Student: What are the target and the starting design?

Tutor: The target is a Chitinophagaceae protein annotated as bacteriocin-protection, YdeI or OmpD-associated, possibly just one domain of it.

Target: MIAFSALIDKFGQMGEKTGWTYVLVPQEIAQQIKPDTRKSFRVKGKLNSVTINSVALMPMGGGDFILVLNANMRKQLKQPVGSTISLQLEEDTRPLTLPEDLLECLEDEPLAKANFFALPPSHRQYYGRWIEETKTETTRTKRIAQTITALAKNQDYGAMIRENKKQA

Starting minibinder, 73 residues: MTFKELVEEMLKELREAKSDKEAFKVGNKYSKKMMKEFGEDELYYDIAFNMMVEEVPFTDEEFLEGLKETENQ

In silico complex, binder last:
Amino acid sequence: MIAFSALIDKFGQMGEKTGWTYVLVPQEIAQQIKPDTRKSFRVKGKLNSVTINSVALMPMGGGDFILVLNANMRKQLKQPVGSTISLQLEEDTRPLTLPEDLLECLEDEPLAKANFFALPPSHRQYYGRWIEETKTETTRTKRIAQTITALAKNQDYGAMIRENKKQA
Amino acid sequence: MTFKELVEEMLKELREAKSDKEAFKVGNKYSKKMMKEFGEDELYYDIAFNMMVEEVPFTDEEFLEGLKETENQ
Repeated sequence: MIAFSALIDKFGQMGEKTGWTYVLVPQEIAQQIKPDTRKSFRVKGKLNSVTINSVALMPMGGGDFILVLNANMRKQLKQPVGSTISLQLEEDTRPLTLPEDLLECLEDEPLAKANFFALPPSHRQYYGRWIEETKTETTRTKRIAQTITALAKNQDYGAMIRENKKQA
Repeated sequence: MTFKELVEEMLKELREAKSDKEAFKVGNKYSKKMMKEFGEDELYYDIAFNMMVEEVPFTDEEFLEGLKETENQ
């Protein structure tokens, strides 16, 4: 695990209209975490006392990387733009996963299962993250059911959308 | 064009989106632009999607409708 400090910065002039911020991961530090890479990779560790997992380091150019701070990280950090934070990072090599309860429910729904796995991997991850971001079991179960229902009805998405617009 | 610059363009377009459908198109557009510029990597879909969802609060129904629209791409 590699320890260093970085300044919280905001995305340019457009970033003033959103809450998105980032920290720079200098080339020297990134090379210590994962030698000989210039491509994005995932990290785990801590930002101050905040535990992070599966967070992407995105290449900025010239060997530097950035770690983008999402709303959850910012809420937990409670540090404004211009603050310096302590980072402790190591590569997170664990594969991306899908929610196990979603996968179990799909086994009982053959049409939804077939349509789900026909999706590109990134689109499957959209559903997975939407389900995983929930804070209660009730909301999580609702989103799983909504996902399965939507996938089971998806034999002609364009026709369904045109029909719905006529009634709006 | 750098990753930071592409993010800034995407955030501007997300703020100007007039519907959930437009927001999903912006997210999908910029994930593809990042991959074309920097190489195939699903992490670009991840970062663009997370930014889109944070910038544009959808109802569950709007989210599913928008996502299904992009699945025909």

Every structure and binding effect here is a model's prediction, not an experimental finding.

Student: How does the binder sit?

Tutor: Its first helix lies against the target's Phe11, Trp20 and Met58. Its third runs from the target's strands, around Arg42 and Val68, across to Tyr126 and Arg129. Its fourth rests on target helices bearing Tyr127, Trp130 and Arg143. Each variant is compared with the running best, initially this design.

Student: Binder Phe3 packs against target Met58 and Ile66, while binder Asp60 touches target Trp130 and forms a salt bridge with Arg143. Is F3L/D60N predicted to be deleterious to binding?

Tutor: Yes, deleterious. No reliable pose emerges. A smaller hydrophobic side chain or the missing charge could be responsible.

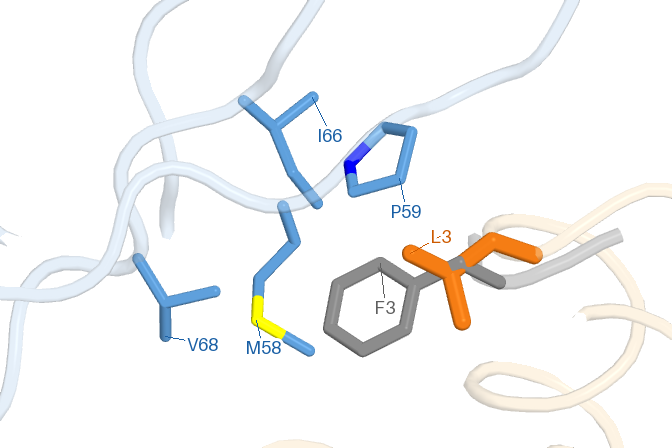
F3L near target Met58, Ile66 and Val68, with the old side chain gray, the new one orange and target residues blue. Throughout, dashed lines are the polar contacts of just the one model drawn; the text counts only contacts that most of the models share.

Student: Binder Glu8 lies against target Phe11 and Gly12, hydrogen-bonding to the latter's backbone; binder Lys12 has no stable contact. Judge E8A/K12W: does predicted binding drop?

Tutor: Yes, it drops sharply, and the placement is again uncertain. Alanine cannot make that side-chain bond, though the bulky tryptophan may also interfere.

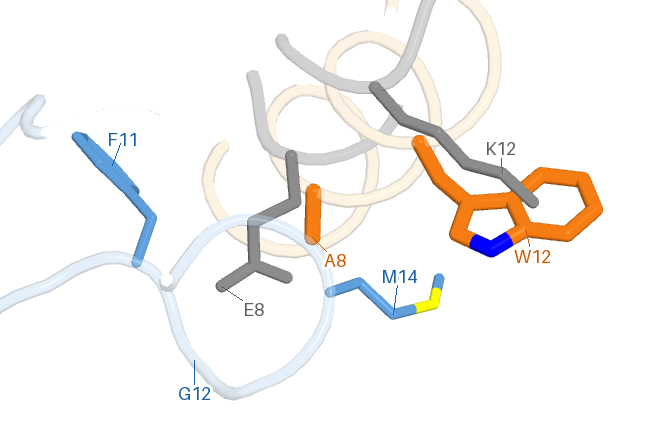
E8A/K12W near target Phe11, Gly12 and Met14.

Student: In helix 3, binder Tyr45 rests on target Ser122 and Tyr126, and binder Asn50 grazes target Trp20 and Arg129. Up, down or flat: what is predicted for Y45N/N50F?

Tutor: Down. The binder shifts, with Asn45 making a backbone hydrogen bond to target Tyr126 and Phe50 leaning on target Arg129. The new ring may not make up for the lost one.

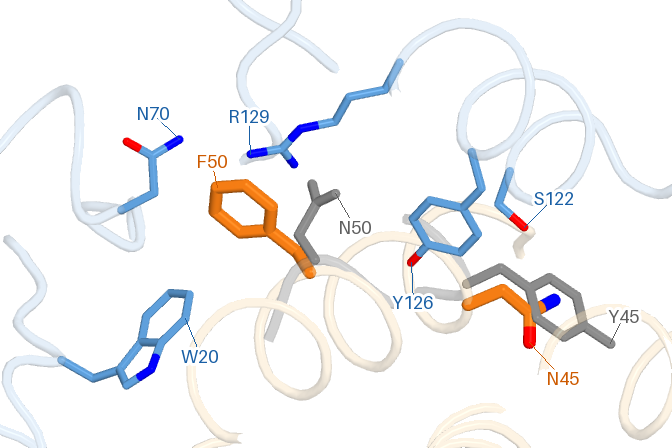
Y45N/N50F among target Trp20, Ser122, Tyr126 and Arg129.

Student: Binder Leu67 packs against target Tyr126 and Tyr127, and Asp60 pairs with target Arg143. Is D60Q/L67N expected to be deleterious?

Tutor: Yes. In a shifted pose, Gln60 has no lasting partner, Asn67 hydrogen-bonds to target Arg143, and binder Leu64 leaves target Trp130. Helix 4 probably suffers from losing both a charge and a hydrophobic anchor.

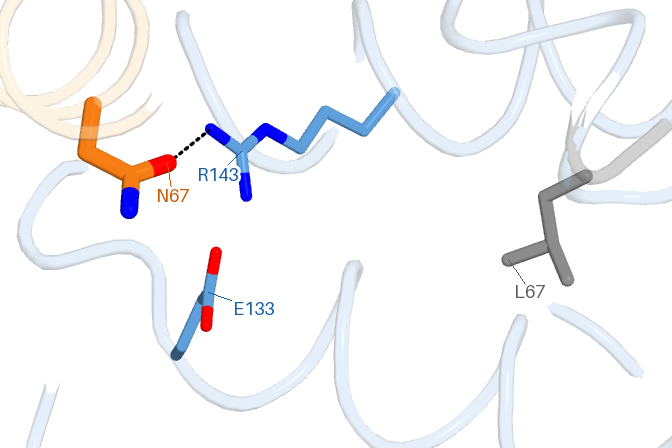
L67N near target Glu133 and Arg143, with the old binder superimposed on the new pose.

Student: Binder Ile47 touches target Val68. Judge I47L/D60N, which also replaces Arg143's partner: does computed binding drop?

Tutor: Yes, it drops. Leu47 reaches target Met58 as well as Val68, but the pose moves, Asn60 holds nothing steadily, and binder Leu64 again leaves target Trp130. The missing salt bridge is a plausible cause.

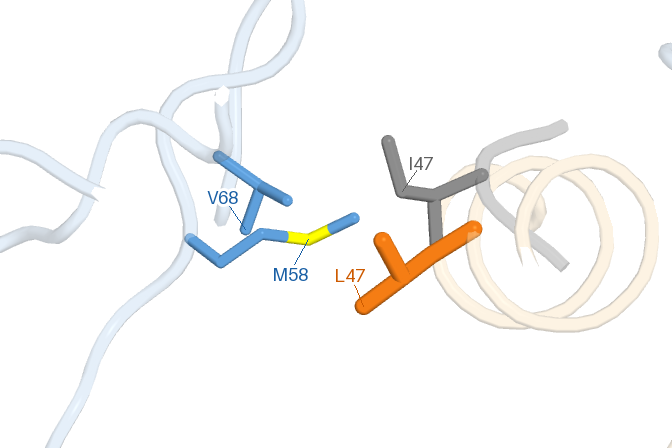
I47L beside target Met58 and Val68.

Student: Binder Phe3 sits on target Met58 and Ile66, and binder Phe49 on target Tyr126. Up, down or flat for F3Y/F49Y in the model?

Tutor: Down. Both rings keep those partners, and Tyr49 adds target His123 and a hydrogen bond to the Gly158 backbone. Yet the binder shifts, its Ile47 leaving target Val68 and its Leu64 leaving Trp130. The added hydroxyls may favor a poorer overall fit.

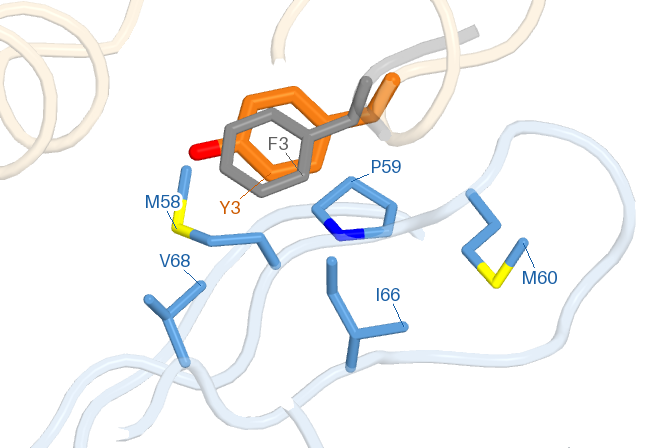
F3Y near target Met58, Ile66 and Val68.

Student: Binder Leu43 nestles among target Ser40, Phe41, Arg42, Ala56 and Met58, and Asp60 still pairs with Arg143. Is L43M/D60T predicted to be deleterious?

Tutor: Yes, deleterious. Met43 keeps the same neighbors, but Thr60 disengages, the pose shifts and binder Leu64 loses target Trp130. Every Asp60 replacement so far fares worse, suggesting that its charge matters, although none comes alone.

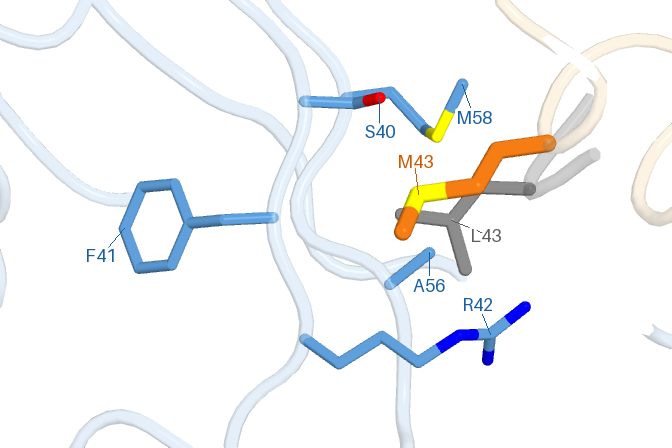
L43M among target Ser40, Phe41, Arg42, Ala56 and Met58.

Student: Binder Asp20, in helix 2, has no stable contact, and Asn50 only brushes target Trp20 and Arg129. Judge D20M/N50D: does predicted binding drop?

Tutor: No, it climbs greatly, and this becomes the running best. Asp50 forms a salt bridge with target Arg129, hydrogen-bonds to Asn70 and packs against Trp20. The pose shifts, bringing binder Phe24 and Asn28 onto target Tyr126, while binder Asp41 and Leu43 leave target Ser40. A carboxylate beside arginine is the likeliest explanation, since Met20 finds no steady partner, but the two replacements are not separated.

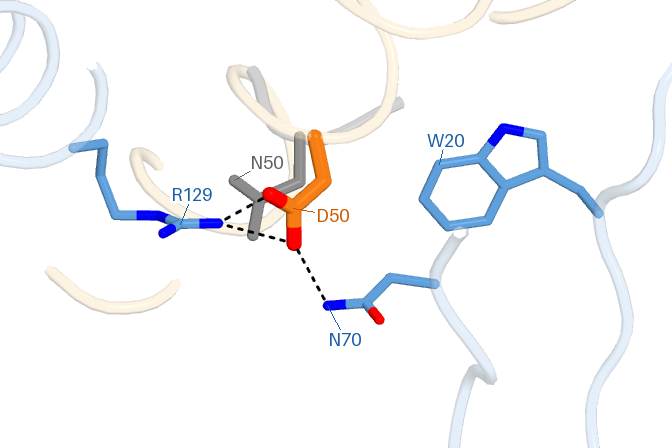
N50D with target Trp20, Asn70 and Arg129.

Student: In this new pose, binder Thr2 skims target Met60, and binder Ile47 skims target Ala56 and Met58. Up, down or flat: what is expected of T2Y/I47K?

Tutor: Down, by a lot. Tyr2 remains peripheral, Lys47 lies against target Met58, and binder Asp46 loses its hydrogen bond to target Gln125. Placing a charge on this hydrophobic patch is probably costly.

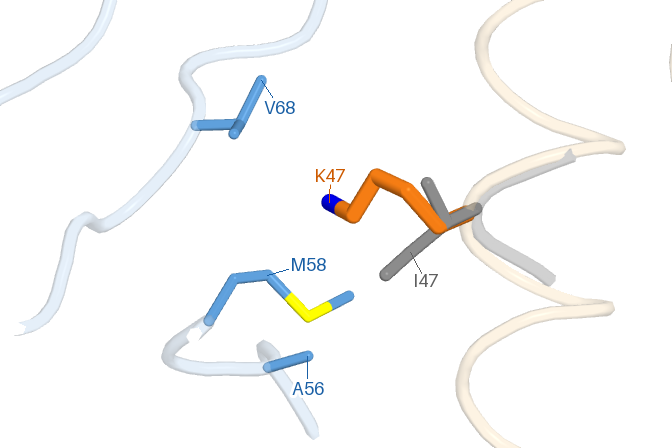
I47K near target Ala56, Met58 and Val68.

Student: Binder Asp41, in a loop, now forms a salt bridge with target Arg42, while Ile47 still has only that light contact. Is D41H/I47L deleterious in the prediction?

Tutor: No, it is advantageous, and both replacements join the running best. His41 rests on target Ser40 and hydrogen-bonds to its backbone, and Leu47 packs against target Met58 and Val68. Binder Arg15 also gains a bond to the target's Thr18 backbone. Leucine may fill the patch better, but I47L also appears in the poorer variant with D60N, so its own share is unknown.

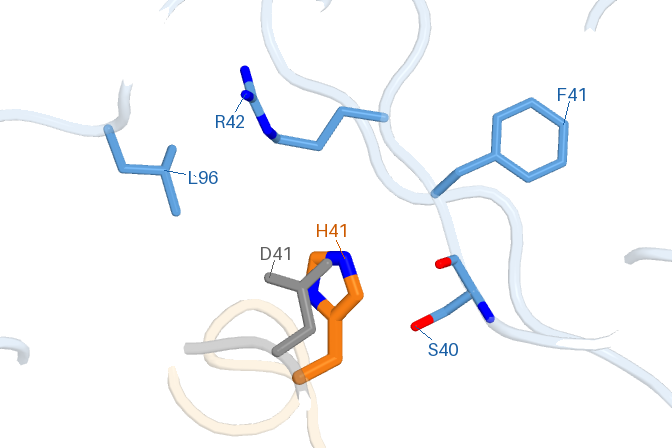
D41H near target Ser40, Phe41 and Arg42.

Student: Binder Met51 packs against target Trp20, and binder Val53 grazes target Glu133. Judge M51N/V53F: does modelled binding drop?

Tutor: Yes, steeply, and no dependable pose remains. Asparagine is a short, polar substitute for methionine against a tryptophan ring, and phenylalanine might crowd its surroundings.

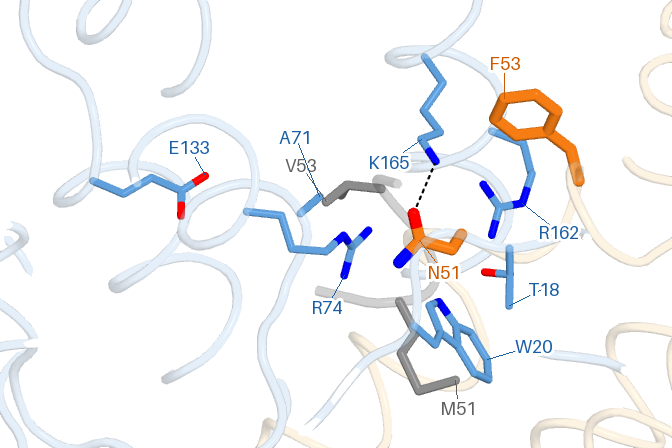
M51N/V53F near target Trp20, Arg74 and Glu133.

Student: In helix 4, binder Lys68 brushes target Tyr157, and binder Glu69 has no regular partner. Up, down or flat for predicted binding with K68L/E69L?

Tutor: Far down. Leu68 touches target Ala150, Leu69 stays unengaged, and binder Leu67 loses its backbone hydrogen bond to target His123. These changes hardly explain so large a fall; perhaps this part of the helix prefers polar residues.

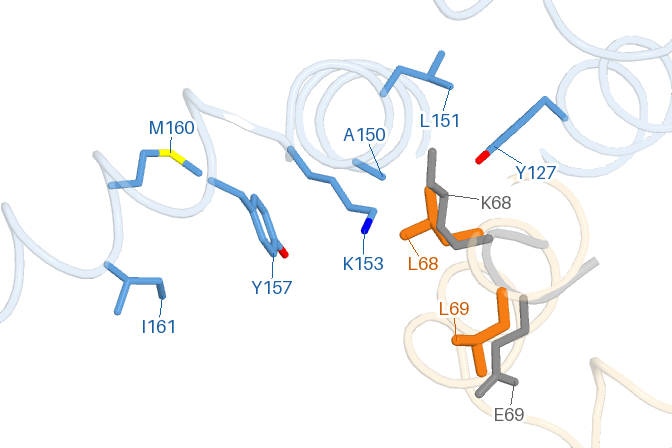
K68L/E69L near target Tyr127, Ala150 and Tyr157.

Student: Binder Tyr45 now lies against target Pro121, Ser122 and Gln125, with Glu69 still free. Is Y45F/E69L expected to be deleterious?

Tutor: Yes, severely. Phe45 keeps those neighbors, and Leu69 reaches target Asn115, Ala118, Leu119 and Asn154, but binder Leu11 and Arg15 lose target Thr18. E69L is common to both of these large falls, which makes it a suspect without proving the case.

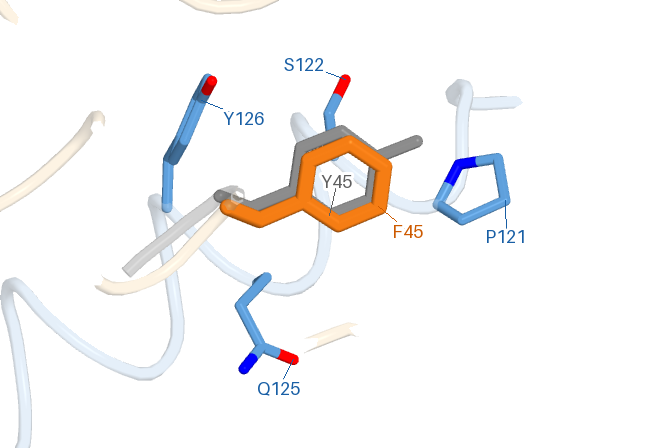
Y45F beside target Pro121, Ser122, Gln125 and Tyr126.

Student: Binder Arg15 packs against target Thr18 and bonds to its backbone. Judge R15A/E69Y, which also changes that free glutamate: does computed binding drop?

Tutor: Yes, it drops. Ala15 merely grazes target Met14, and Tyr69 finds no stable contact. Binder Leu11 leaves target Thr18, and binder Phe3 leaves Val68. Helix 1 may be loosened, though losing Glu69 could contribute too.

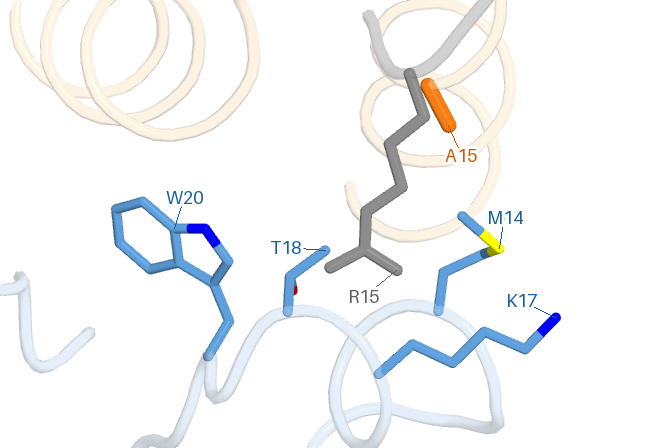
R15A near target Met14, Lys17, Thr18 and Trp20.

Student: Binder Phe38 rests on target Pro59, and Leu43 on target Arg42 and Ala56. Up, down or flat: what does the model give for F38L/L43F?

Tutor: Down. Phe43 adds target Ser40, Phe41 and Leu96, but Leu38 hardly reaches Pro59, and binder Tyr44 loses its hydrogen bond to target Ser40. The larger side chain at 43 apparently fails to offset those losses.

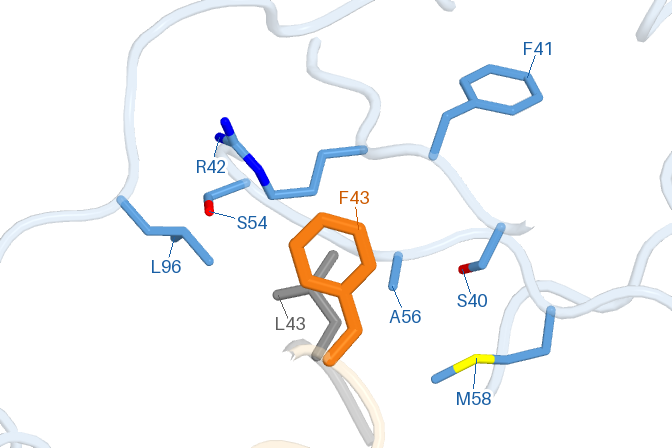
L43F among target Ser40, Phe41, Arg42, Ala56 and Leu96.

Student: Binder Phe3 covers target Met58, Ile66 and Val68. Binder Leu67 packs against target His123, Tyr126 and Tyr127, with a backbone bond to His123. Is F3M/L67M predicted to be deleterious?

Tutor: No, it is about neutral, and the running best stays. Met3 keeps target Met58 and Ile66 but not Val68, and Met67 keeps the packing without the hydrogen bond. Methionine seems to preserve enough hydrophobic surface, unless opposing effects cancel.

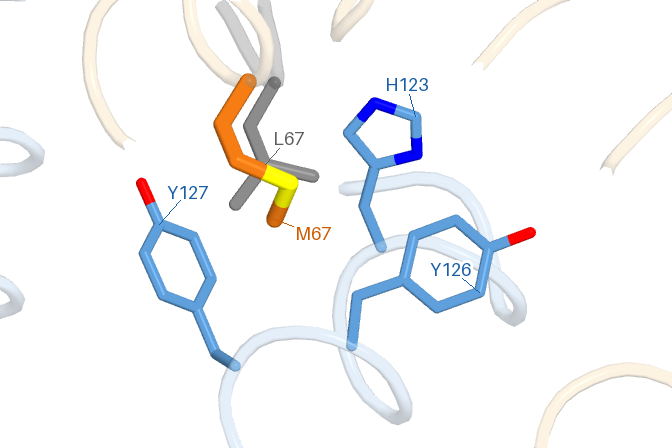
L67M against target His123, Tyr126 and Tyr127.

Student: Which design is best overall?

Tutor: The one carrying D20M/D41H/I47L/N50D. It is predicted to bind far better than the start, with a confidently modelled interface.

Final sequence: MTFKELVEEMLKELREAKSMKEAFKVGNKYSKKMMKEFGEHELYYDLAFDMMVEEVPFTDEEFLEGLKETENQ

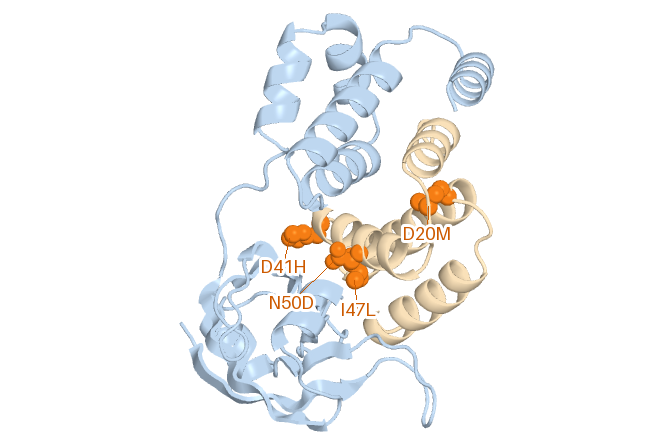
The whole final complex, with the target pale blue, the binder pale orange and side chains that differ from the start as orange spheres.

Student: What does this target want from a binder?

Tutor: The predictions favor two hydrophobic regions supported by acidic side chains. On one side, binder Phe3 and Leu47 cover the target's strands around Met58 and Val68, Leu43 sits on Ala56, and Leu11 and Met51 meet Trp20. On the other, binder Phe24, Phe49, Phe63, Leu64 and Leu67 cover the aromatic surface of target Tyr126, Tyr127 and Trp130.

The target's arginines appear to want carboxylates: binder Asp46 and Asp50 for Arg129, Glu54 for Arg74, and Asp60 for Arg143. At the edges, binder Glu8, Arg15 and His41 hydrogen-bond to the target's backbone, and Tyr45 lies over target Pro121 and Ser122.

The predictions argue against neutralizing binder position 60, putting lysine at 47 or asparagine at 51 or 67, and swapping Glu69 for a large hydrophobic residue. Added contacts alone do not ensure better predicted binding, and because every replacement comes paired with another, each single-position preference remains an inference.